Target, TBC1 domain family member 7 from Obtectomera (possibly a single domain): MTDERNFRSSYYEKVGCRGVEEKKSLEILMKEKPWDRVKLKQFCLRFTVPAAYRNLVWKVLLDILPVYTDSHEYVMEQRTDQYNDLLYAAEMLDRVSKTTPRSEVLLAMWLLELEERKPPNFPDSNICSANTFIPIANTLYKLCDSEVDVYWICKRLTEIVKSMQKDLPKLREAFQTMLEKEDADLYK

Starting design, a 64-residue minibinder: MTRRRLRRLLRLLRYYIERRFKGNDDLLIIINFFENAVDDVDEFEEYGEVFRFVRNILFDSPRS

Structure prediction before any mutation:
């Protein structure tokens, strides 16, 4: 059989080379002690992070893991323990059931954490949080294999969005003006 | 919303943030997350989740 099914085809070689080069470039950055957050951020903003390292890099950039790699195992152990405690609490307080969608399970866990941390008489913003948390969690389930990672990444992304609430009206106004000039169809 | 339109919207949003909100790395991290998500999700329902998130950021009024 001498047909064109040789796996050394230029397509395989190009795809493999491209993936290998991006992976090698990131691995060079990951050899630094400690990791340089600025360089990692610049890499992520210019290139697609290889799937093999995506969760790790995002956890560092979102302050879930430190730049000091010797601490990663210990910190993730603590993150996992807190996750399990919150899941247990959500189940024991009947906030979730076996039929509750997974992203809603994670939201219930985050809301329990917020209830424990809020001072008395603090305004309740938890309903607005669901409008942000759920879509992010549903997206992360497609990108991450670990529900622990989905929880912590989703929590950090949601916190970032909420911290920008005062700036969003200005972004909205200016962005709408730009879209009307450039492409009104996108605005709609 | 199509994947093509969503990707174009995210590109314009990134461009605007880089020019008008220099130094706001948190906004760029969020945009990078959604740019990667658009590349990896295959179903239009999943585009709907990403689009709903972007719409909520850009077009929802503050709740208070």
């Amino acid at each position: 059989m001498t047909d064109e099914r040789n796996f050394r085809s230029s397509y395989y070689e190009k795809v493999g080379c491209r993936g290998v080069e991006e992976k090698k470039s990131l691995e060079i950055l990951m050899k630094e002690k400690p990791w340089d957050r600025v360089k990692l951020k610049q890499f992520c903003l210019r290139f697609t992070v290889p799937a093999a390292y995506r969760n790790l890099v995002w956890k560092v950039l979102l302050d879930i893991l430190p730049v000091y790699t010797d601490s990663h195992e210990y910190v993730m152990e603590q993150r996992t323990d807190q996750y399990n405690d919150l899941l247990y609490a959500a189940e024991m307080l009947d906030r979730v059931s076996k039929t509750t969608p997974r992203s809603e399970v994670l939201l219930a866990m985050w809301l329990l954490e917020l209830e424990e941390r809020k001072p008395p008489n603090f305004p309740d913003s938890n309903i607005c949080s669901a409008n942000t948390f759920i879509p992010i969690a549903n997206t992360l389930y497609k990108l991450c294999d670990s529900e622990v990672d989905v929880y912590w990444i989703c929590k950090r992304l949601t916190e970032i969005v909420k911290s920008m609430q005062k700036d969003l009206p200005k972004l909205r106004e200016a962005f709408q003006t730009m879209l009307e000039k450039e492409d009104a169809d996108l605005y709609k | 919303m199509t994947r093509r339109r969503l990707r174009r919207l995210l590109r314009l949003l990134r461009y605007y943030i880089e020019r008008r909100f220099k130094g706001n790395d948190d906004l760029l991290i969020i945009i990078n997350f959604f740019e990667n998500a658009v590349d990896d999700v295959d179903e239009f329902e999943e585009y709907g989740e990403v689009f709903r998130f972007v719409r909520n950021i850009l077009f929802d009024s503050p709740r208070s």

The site is largely helical, with hydrophobic surfaces around target Trp58, Ile136 and Leu157 and along Leu171 and Phe175. The target also presents the basic residues Lys41, Arg54, Lys142 and Arg172. All three binder helices make contact.

All structures and outcomes here are computed predictions, not laboratory measurements. Each trial edits the baseline, the best design so far, and because edits come in groups, explanations are inferences.

## Trial 1

L28F, I29V, F33W and I57Q alter binder residues touching, respectively, target Leu45, Trp58, the Trp58/Leu140/Leu157 pocket and Val161. Should the binder carry these edits, its predicted affinity falls. No reliable binding mode emerges; tryptophan may be too large for the pocket.

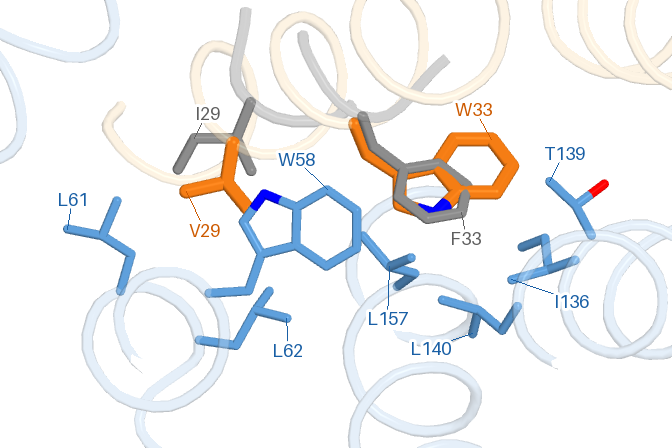
F33W and I29V near target Trp58 and Leu140, with old side chains gray, new ones orange and target residues blue. Here and below, any dashes link polar atoms that lie close in one sampled model; the description keeps to bonds found in a majority of the models.

## Trial 2

F21S, E49N and F53Y change the binder's contact with target Leu171, its hydrogen bond to Asn138 and its packing against Ile136 and Val161. Where these edits are made, modelled affinity slips. Placement becomes uncertain, perhaps because both phenylalanines give way to more polar groups.

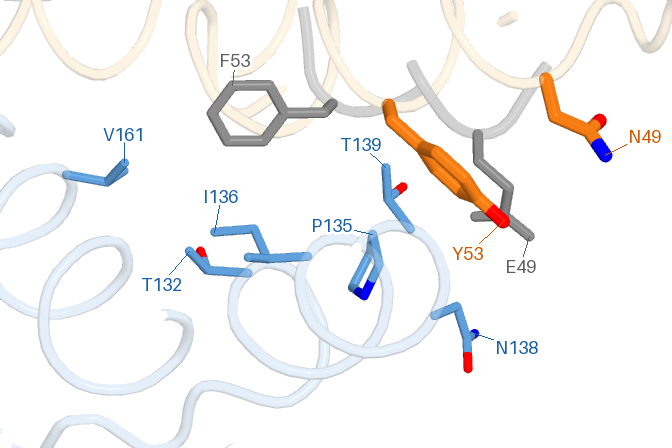
F53Y and E49N near target Ile136, Asn138 and Val161.

## Trial 3

L13K and Y16F affect binder residues against target Leu171, while N32K replaces a hydrogen-bond partner of the target's Cys44 backbone. The set weakens the predicted interaction and leaves its geometry unresolved. Placing lysine against a hydrophobic surface is a plausible cost.

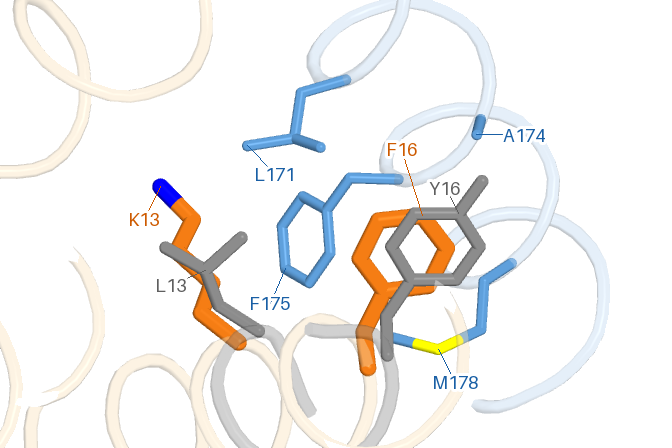
Y16F and L13K near target Leu171 and Phe175.

## Trial 4

The edits are Y15L, I29M, E46Q and R63I. Binder Tyr15 grazes target Met178, Ile29 touches Trp58, Glu46 pairs with Lys142, and Arg63 has no stable partner. The variant is predicted to bind about as strongly, and the baseline stays. Binder Met29 additionally reaches target Leu61 and Leu62, possibly offsetting the lost salt bridge.

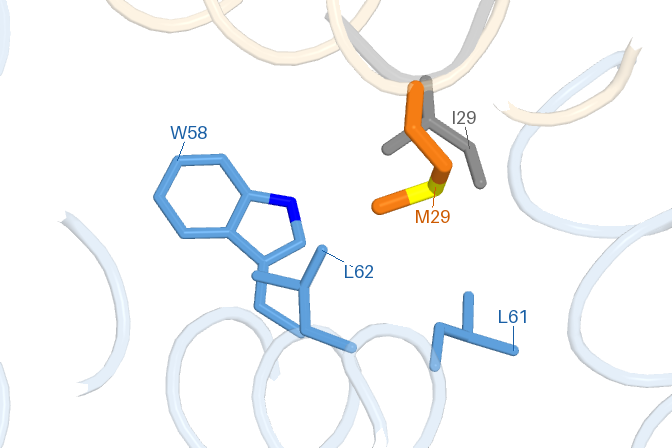
I29M near target Trp58, Leu61 and Leu62.

## Trial 5

R5L, Y16M and D39S replace binder residues touching target Leu186, the Leu171/Ala174/Met178 surface and, marginally, Thr48. The model finds the interface about as strong, and the edits are not kept. Binder Leu5 and Met16 preserve the old contacts, the latter adding target Phe175, so nonpolar packing may suffice at both positions.

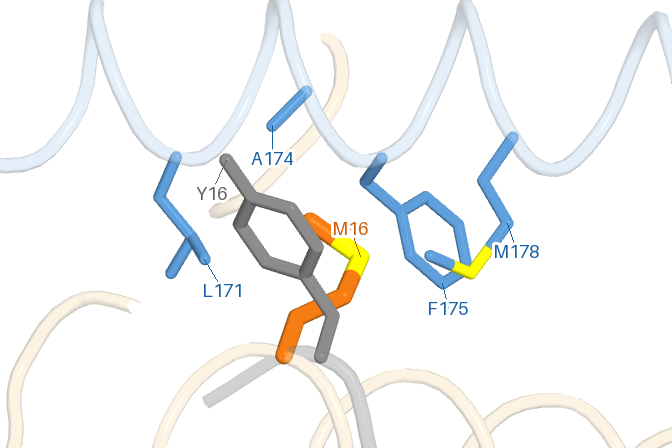
Y16M near target Leu171, Phe175 and Met178.

## Trial 6

L13A, I29A and F33Y alter binder contacts with target Leu171 and Phe175, with Trp58, and with the Leu140 pocket. With these edits, expected affinity falls. The binder has no dependable placement, plausibly because the alanines remove packing and tyrosine brings a hydroxyl into nonpolar surroundings.

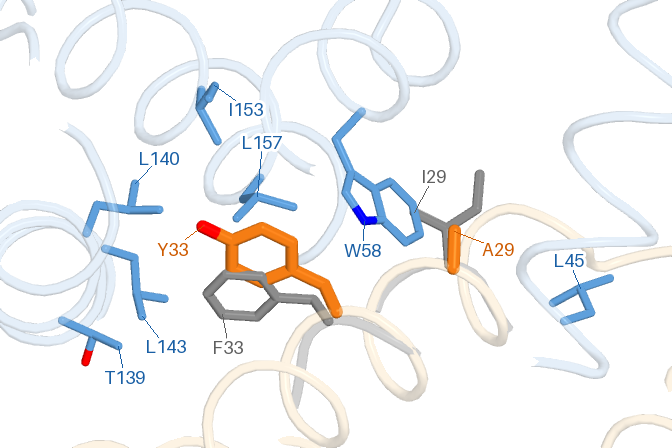
F33Y and I29A near target Trp58, Leu140 and Leu157.

## Trial 7

I30M, E46Y and E49H change binder residues meeting target Ile160, Lys142 and Asn138, respectively; R63F changes the free tail. Predicted affinity slips, and the complex is poorly defined. Removing two acidic side chains may reduce attraction to this basic site.

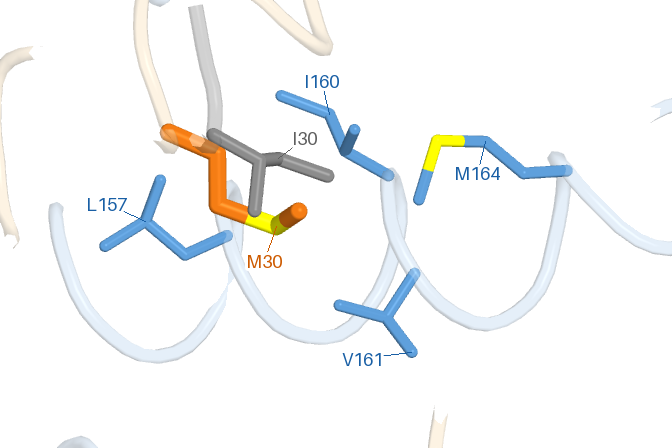
I30M near target Ile160 and Val161.

## Trial 8

L13M, F21M, F33Y and F59M replace the binder residues against target Leu171 (the first two), the Leu140 pocket and Gln176. Together they weaken the computed interaction. No trustworthy contacts remain to explain this, though the tyrosine hydroxyl is again a suspect.

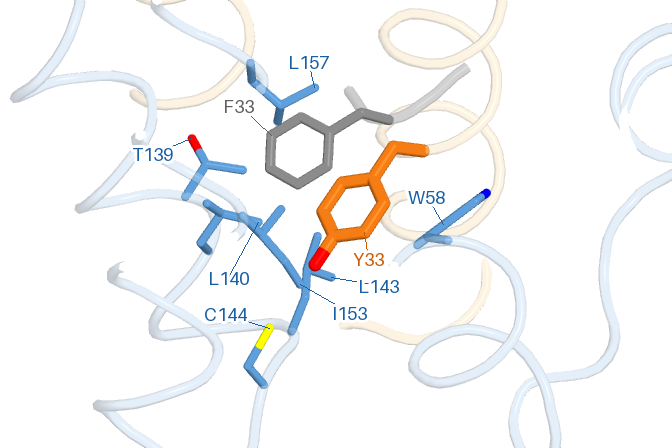
F33Y near target Trp58, Leu140 and Leu157.

## Trial 9

The edits are D40E, F53L and L58I. Binder Asp40 pairs with target Arg54, Phe53 covers Thr132, Ile136 and Val161, and Leu58 lies against Leu171 and Phe175. The variant is predicted to bind more strongly and becomes the baseline.

Binder Glu40 keeps the salt bridge, Leu53 settles against target Pro135, Ile136 and Thr139, and Ile58 adds packing against target Arg172 while retaining its backbone hydrogen bond there. Target Lys142 switches its salt bridge from binder Glu46 to Glu49. Each edit preserves charge or hydrophobicity, suggesting a gain in shape fit.

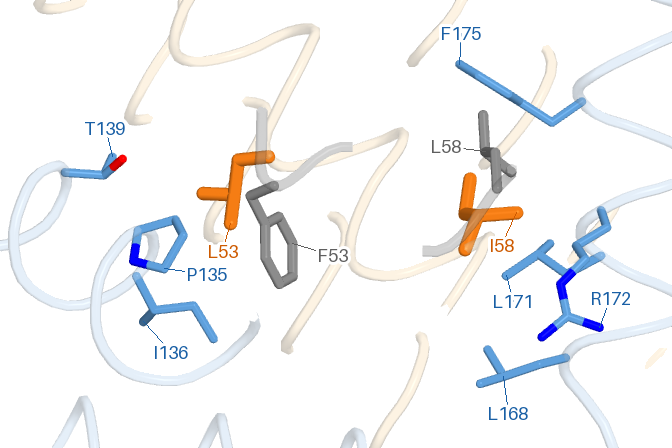
L58I and F53L near target Pro135, Ile136, Arg172 and Phe175.

## Trial 10

D26Y, I29L and F33M alter binder residues now touching target Ile160, the Leu61/Leu62 pair and the Leu140 pocket. The model indicates a weaker interface, with no settled arrangement. Flexible methionine may fill the pocket less well than a rigid ring.

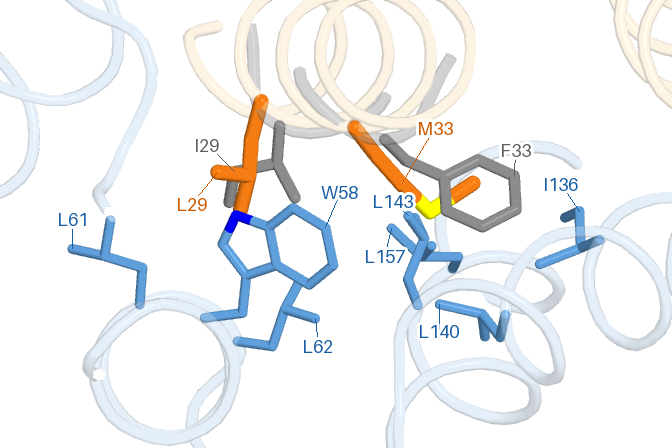
F33M and I29L near target Trp58, Leu61 and Leu140.

## Trial 11

L12V, E49I and R63A change the binder's contact with target Met178, its salt bridge to Lys142 and its unengaged tail. In the prediction, this looks like a step backward. The binding mode is uncertain, and losing the charge pair is one possible cause.

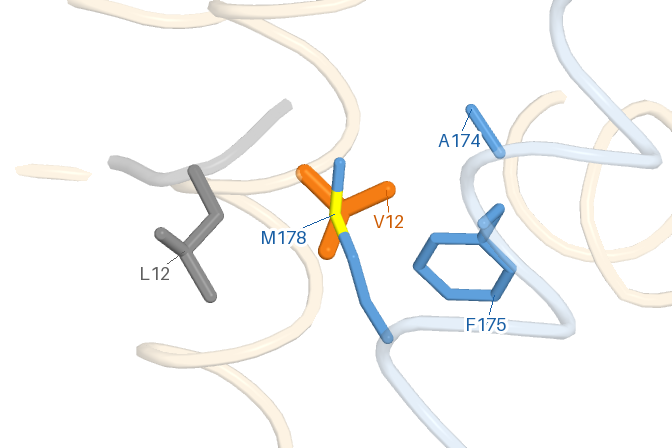
L12V near target Phe175 and Met178, with the variant overlaid on the earlier design's pose.

## Trial 12

The edits are E18R, I30M, N32E and N36G. Binder Glu18 touches target Leu45, Ile30 touches Leu157 and Ile160, and Asn32 and Asn36 hydrogen-bond to Trp58 and Arg54. Should the binder carry all four, predicted affinity rises, and they are carried forward.

Binder Met30 extends to target Val161 and Met164, Glu32 meets Val49, and Arg18 keeps Leu45, while Gly36 gives up the hydrogen bond. Broader hydrophobic coverage may help, although I30M also appears in the unfavorable trial 7 and so does not guarantee a gain.

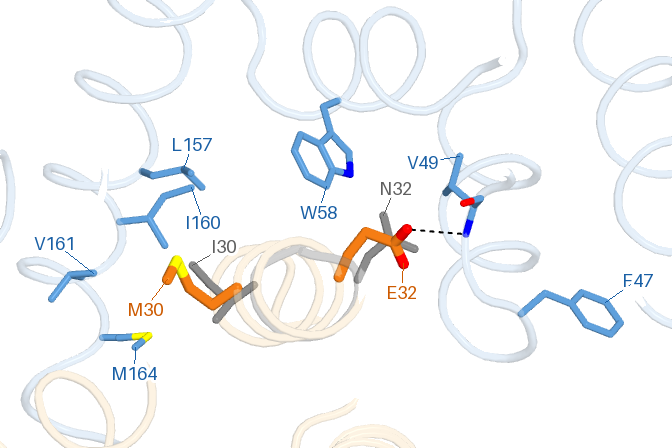
I30M and N32E near target Val49, Val161 and Met164.

## Trial 13

L12S, Y16V and F59M replace binder residues against target Met178, Ala174/Met178 and Arg172/Phe175, respectively. Where these edits are made, modelled affinity climbs sharply, giving a new baseline.

All three positions keep their partners, so their own contacts do not explain the gain. Elsewhere, binder Asp39 and Glu46 form salt bridges to target Arg54 and Lys142, and binder Phe21 reaches target Leu171. Smaller side chains may let the helices seat better.

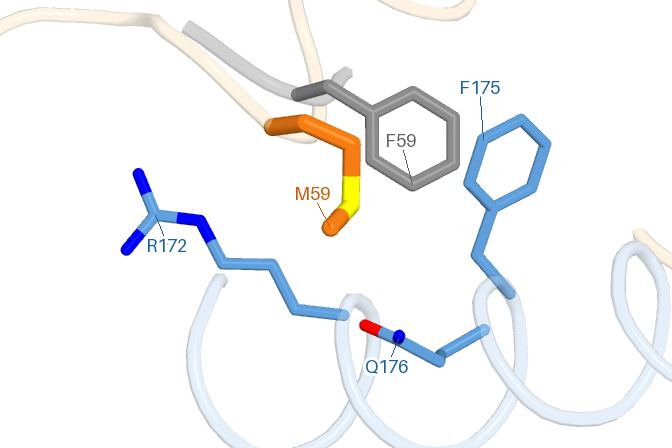
F59M near target Arg172 and Phe175.

## Trial 14

L13M, E46D and R55M alter binder contacts with target Leu171/Met178, Lys142 and Phe175. The set greatly weakens the predicted interaction. Binder Asp46 keeps the salt bridge, but Met13 moves to target Phe175, Met55 moves to Leu179, and Val16 loses Ala174. Disturbed packing along this target helix is a likely cause.

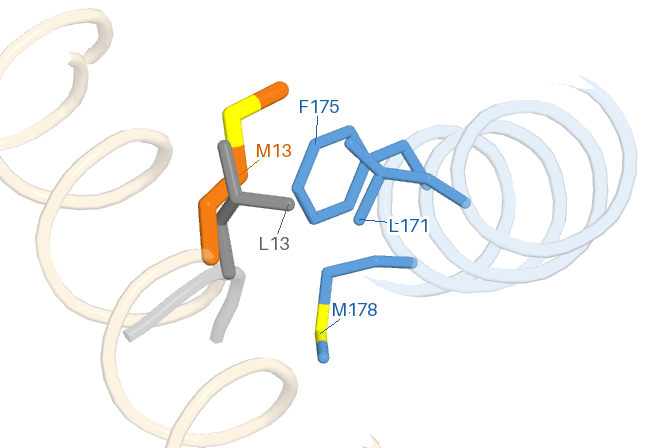
L13M near target Leu171, Phe175 and Met178.

## Trial 15

The edits are L9Y, D39Y, L53A and I58W. Binder Leu9 touches target Phe175 and Met178, Asp39 pairs with Arg54, Leu53 covers Pro135 and Thr139, and the Ile58 backbone hydrogen-bonds to Arg172. The variant is expected to bind far less strongly.

The binder shifts, losing that salt bridge and hydrogen bond, and its Ala53 retains only target Pro135. The bulky aromatics may displace the helices while alanine leaves a gap.

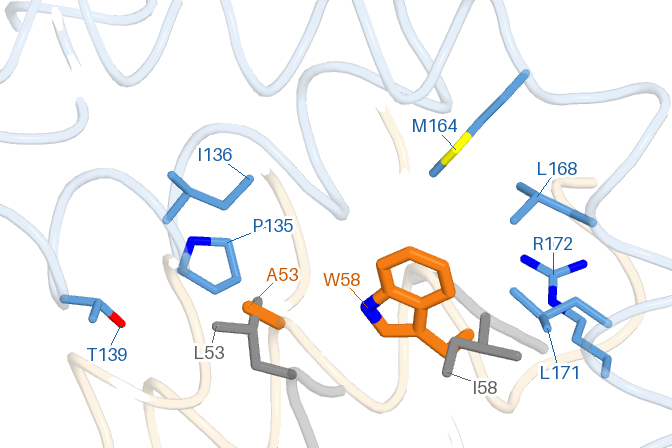
I58W and L53A near target Pro135, Met164 and Leu171.

## Trial 16

L28R, E32A and I57V replace binder residues that cover target Lys41, Cys44 and Leu45, hydrogen-bond to the Val49 backbone, and touch Ile136 and Val161, respectively. The model reports a much weaker interface.

The binder moves: its Arg28 keeps only target Leu45 and its Ala32 loses the hydrogen bond, although its Val57 retains both partners. Arginine may also be repelled by target Lys41.

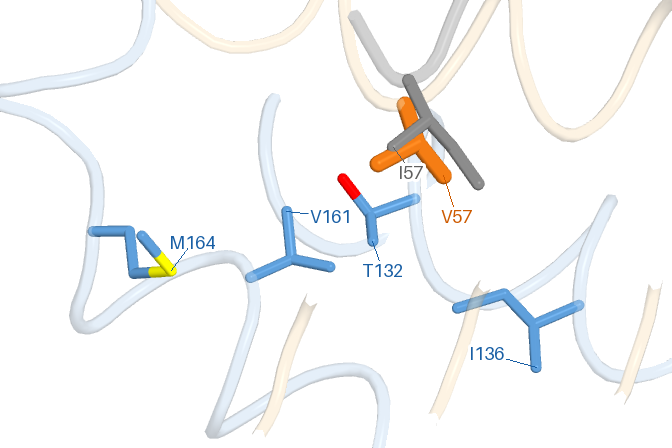
I57V near target Ile136 and Val161.

## Trial 17

The edits are R18Q, D26Y and R63H. Binder Arg18 rests against target Leu45, Asp26 touches Ile160 and hydrogen-bonds to Ser163, and Arg63 is free. The prediction looks like a large step backward. Binder Tyr26 keeps target Ile160 but loses the hydrogen bond, and binder Gln18 only brushes the target; either loss may contribute.

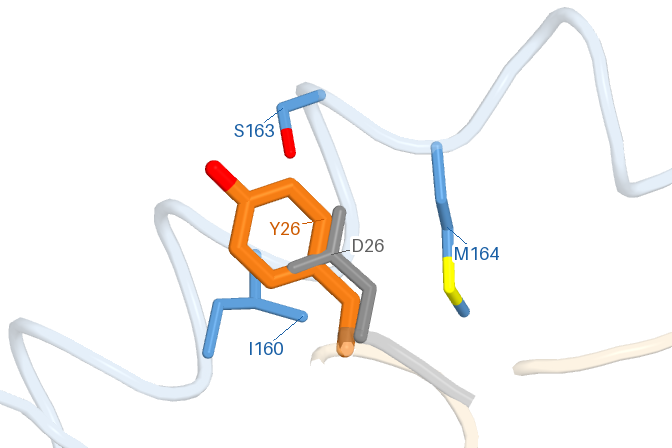
D26Y near target Ile160 and Ser163.

## Overall design

The best design comes from trial 13 and is predicted to bind far better than the start. It combines D40E, F53L and L58I with E18R, I30M, N32E and N36G, then L12S, Y16V and F59M.

Final sequence: MTRRRLRRLLRSLRYVIRRRFKGNDDLLIMIEFFEGAVDEVDEFEEYGEVFRLVRNIIMDSPRS

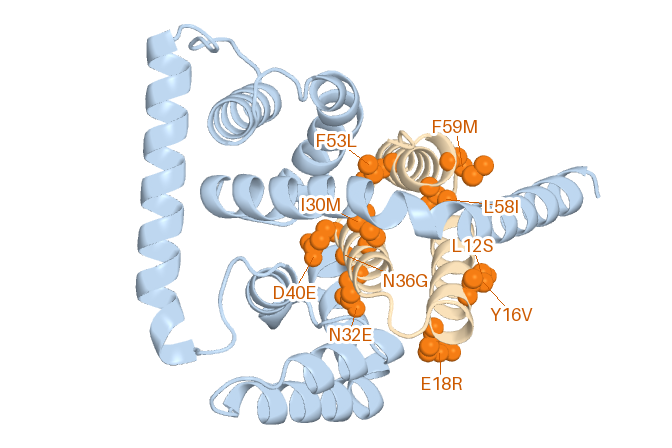
The final complex, with the target pale blue, the binder pale orange and side chains that differ from the start as orange spheres.

The predictions favor phenylalanine at binder position 33, in the pocket lined by target Trp58, Leu140 and Leu157. Every set replacing it with tryptophan, tyrosine or methionine fares worse, though none isolates the edit. Around it, they favor nonaromatic hydrophobic residues at binder positions 28, 29, 30, 53 and 57. Binder Leu9, Leu13 and Ile58 cover the target's Leu171–Met178 surface, where small side chains suffice at binder positions 12 and 16.

Polar contacts are mainly acidic on the binder side: positions 39 and 40 pair with target Arg54, 46 and 49 pair with Lys142, and 26 and 32 hydrogen-bond to Ser163 and the Val49 backbone. The predictions generally disfavor sets that remove these acids, put positive charge at binder position 13 or 28, trim packing residues to alanine, or crowd position 58 with tryptophan.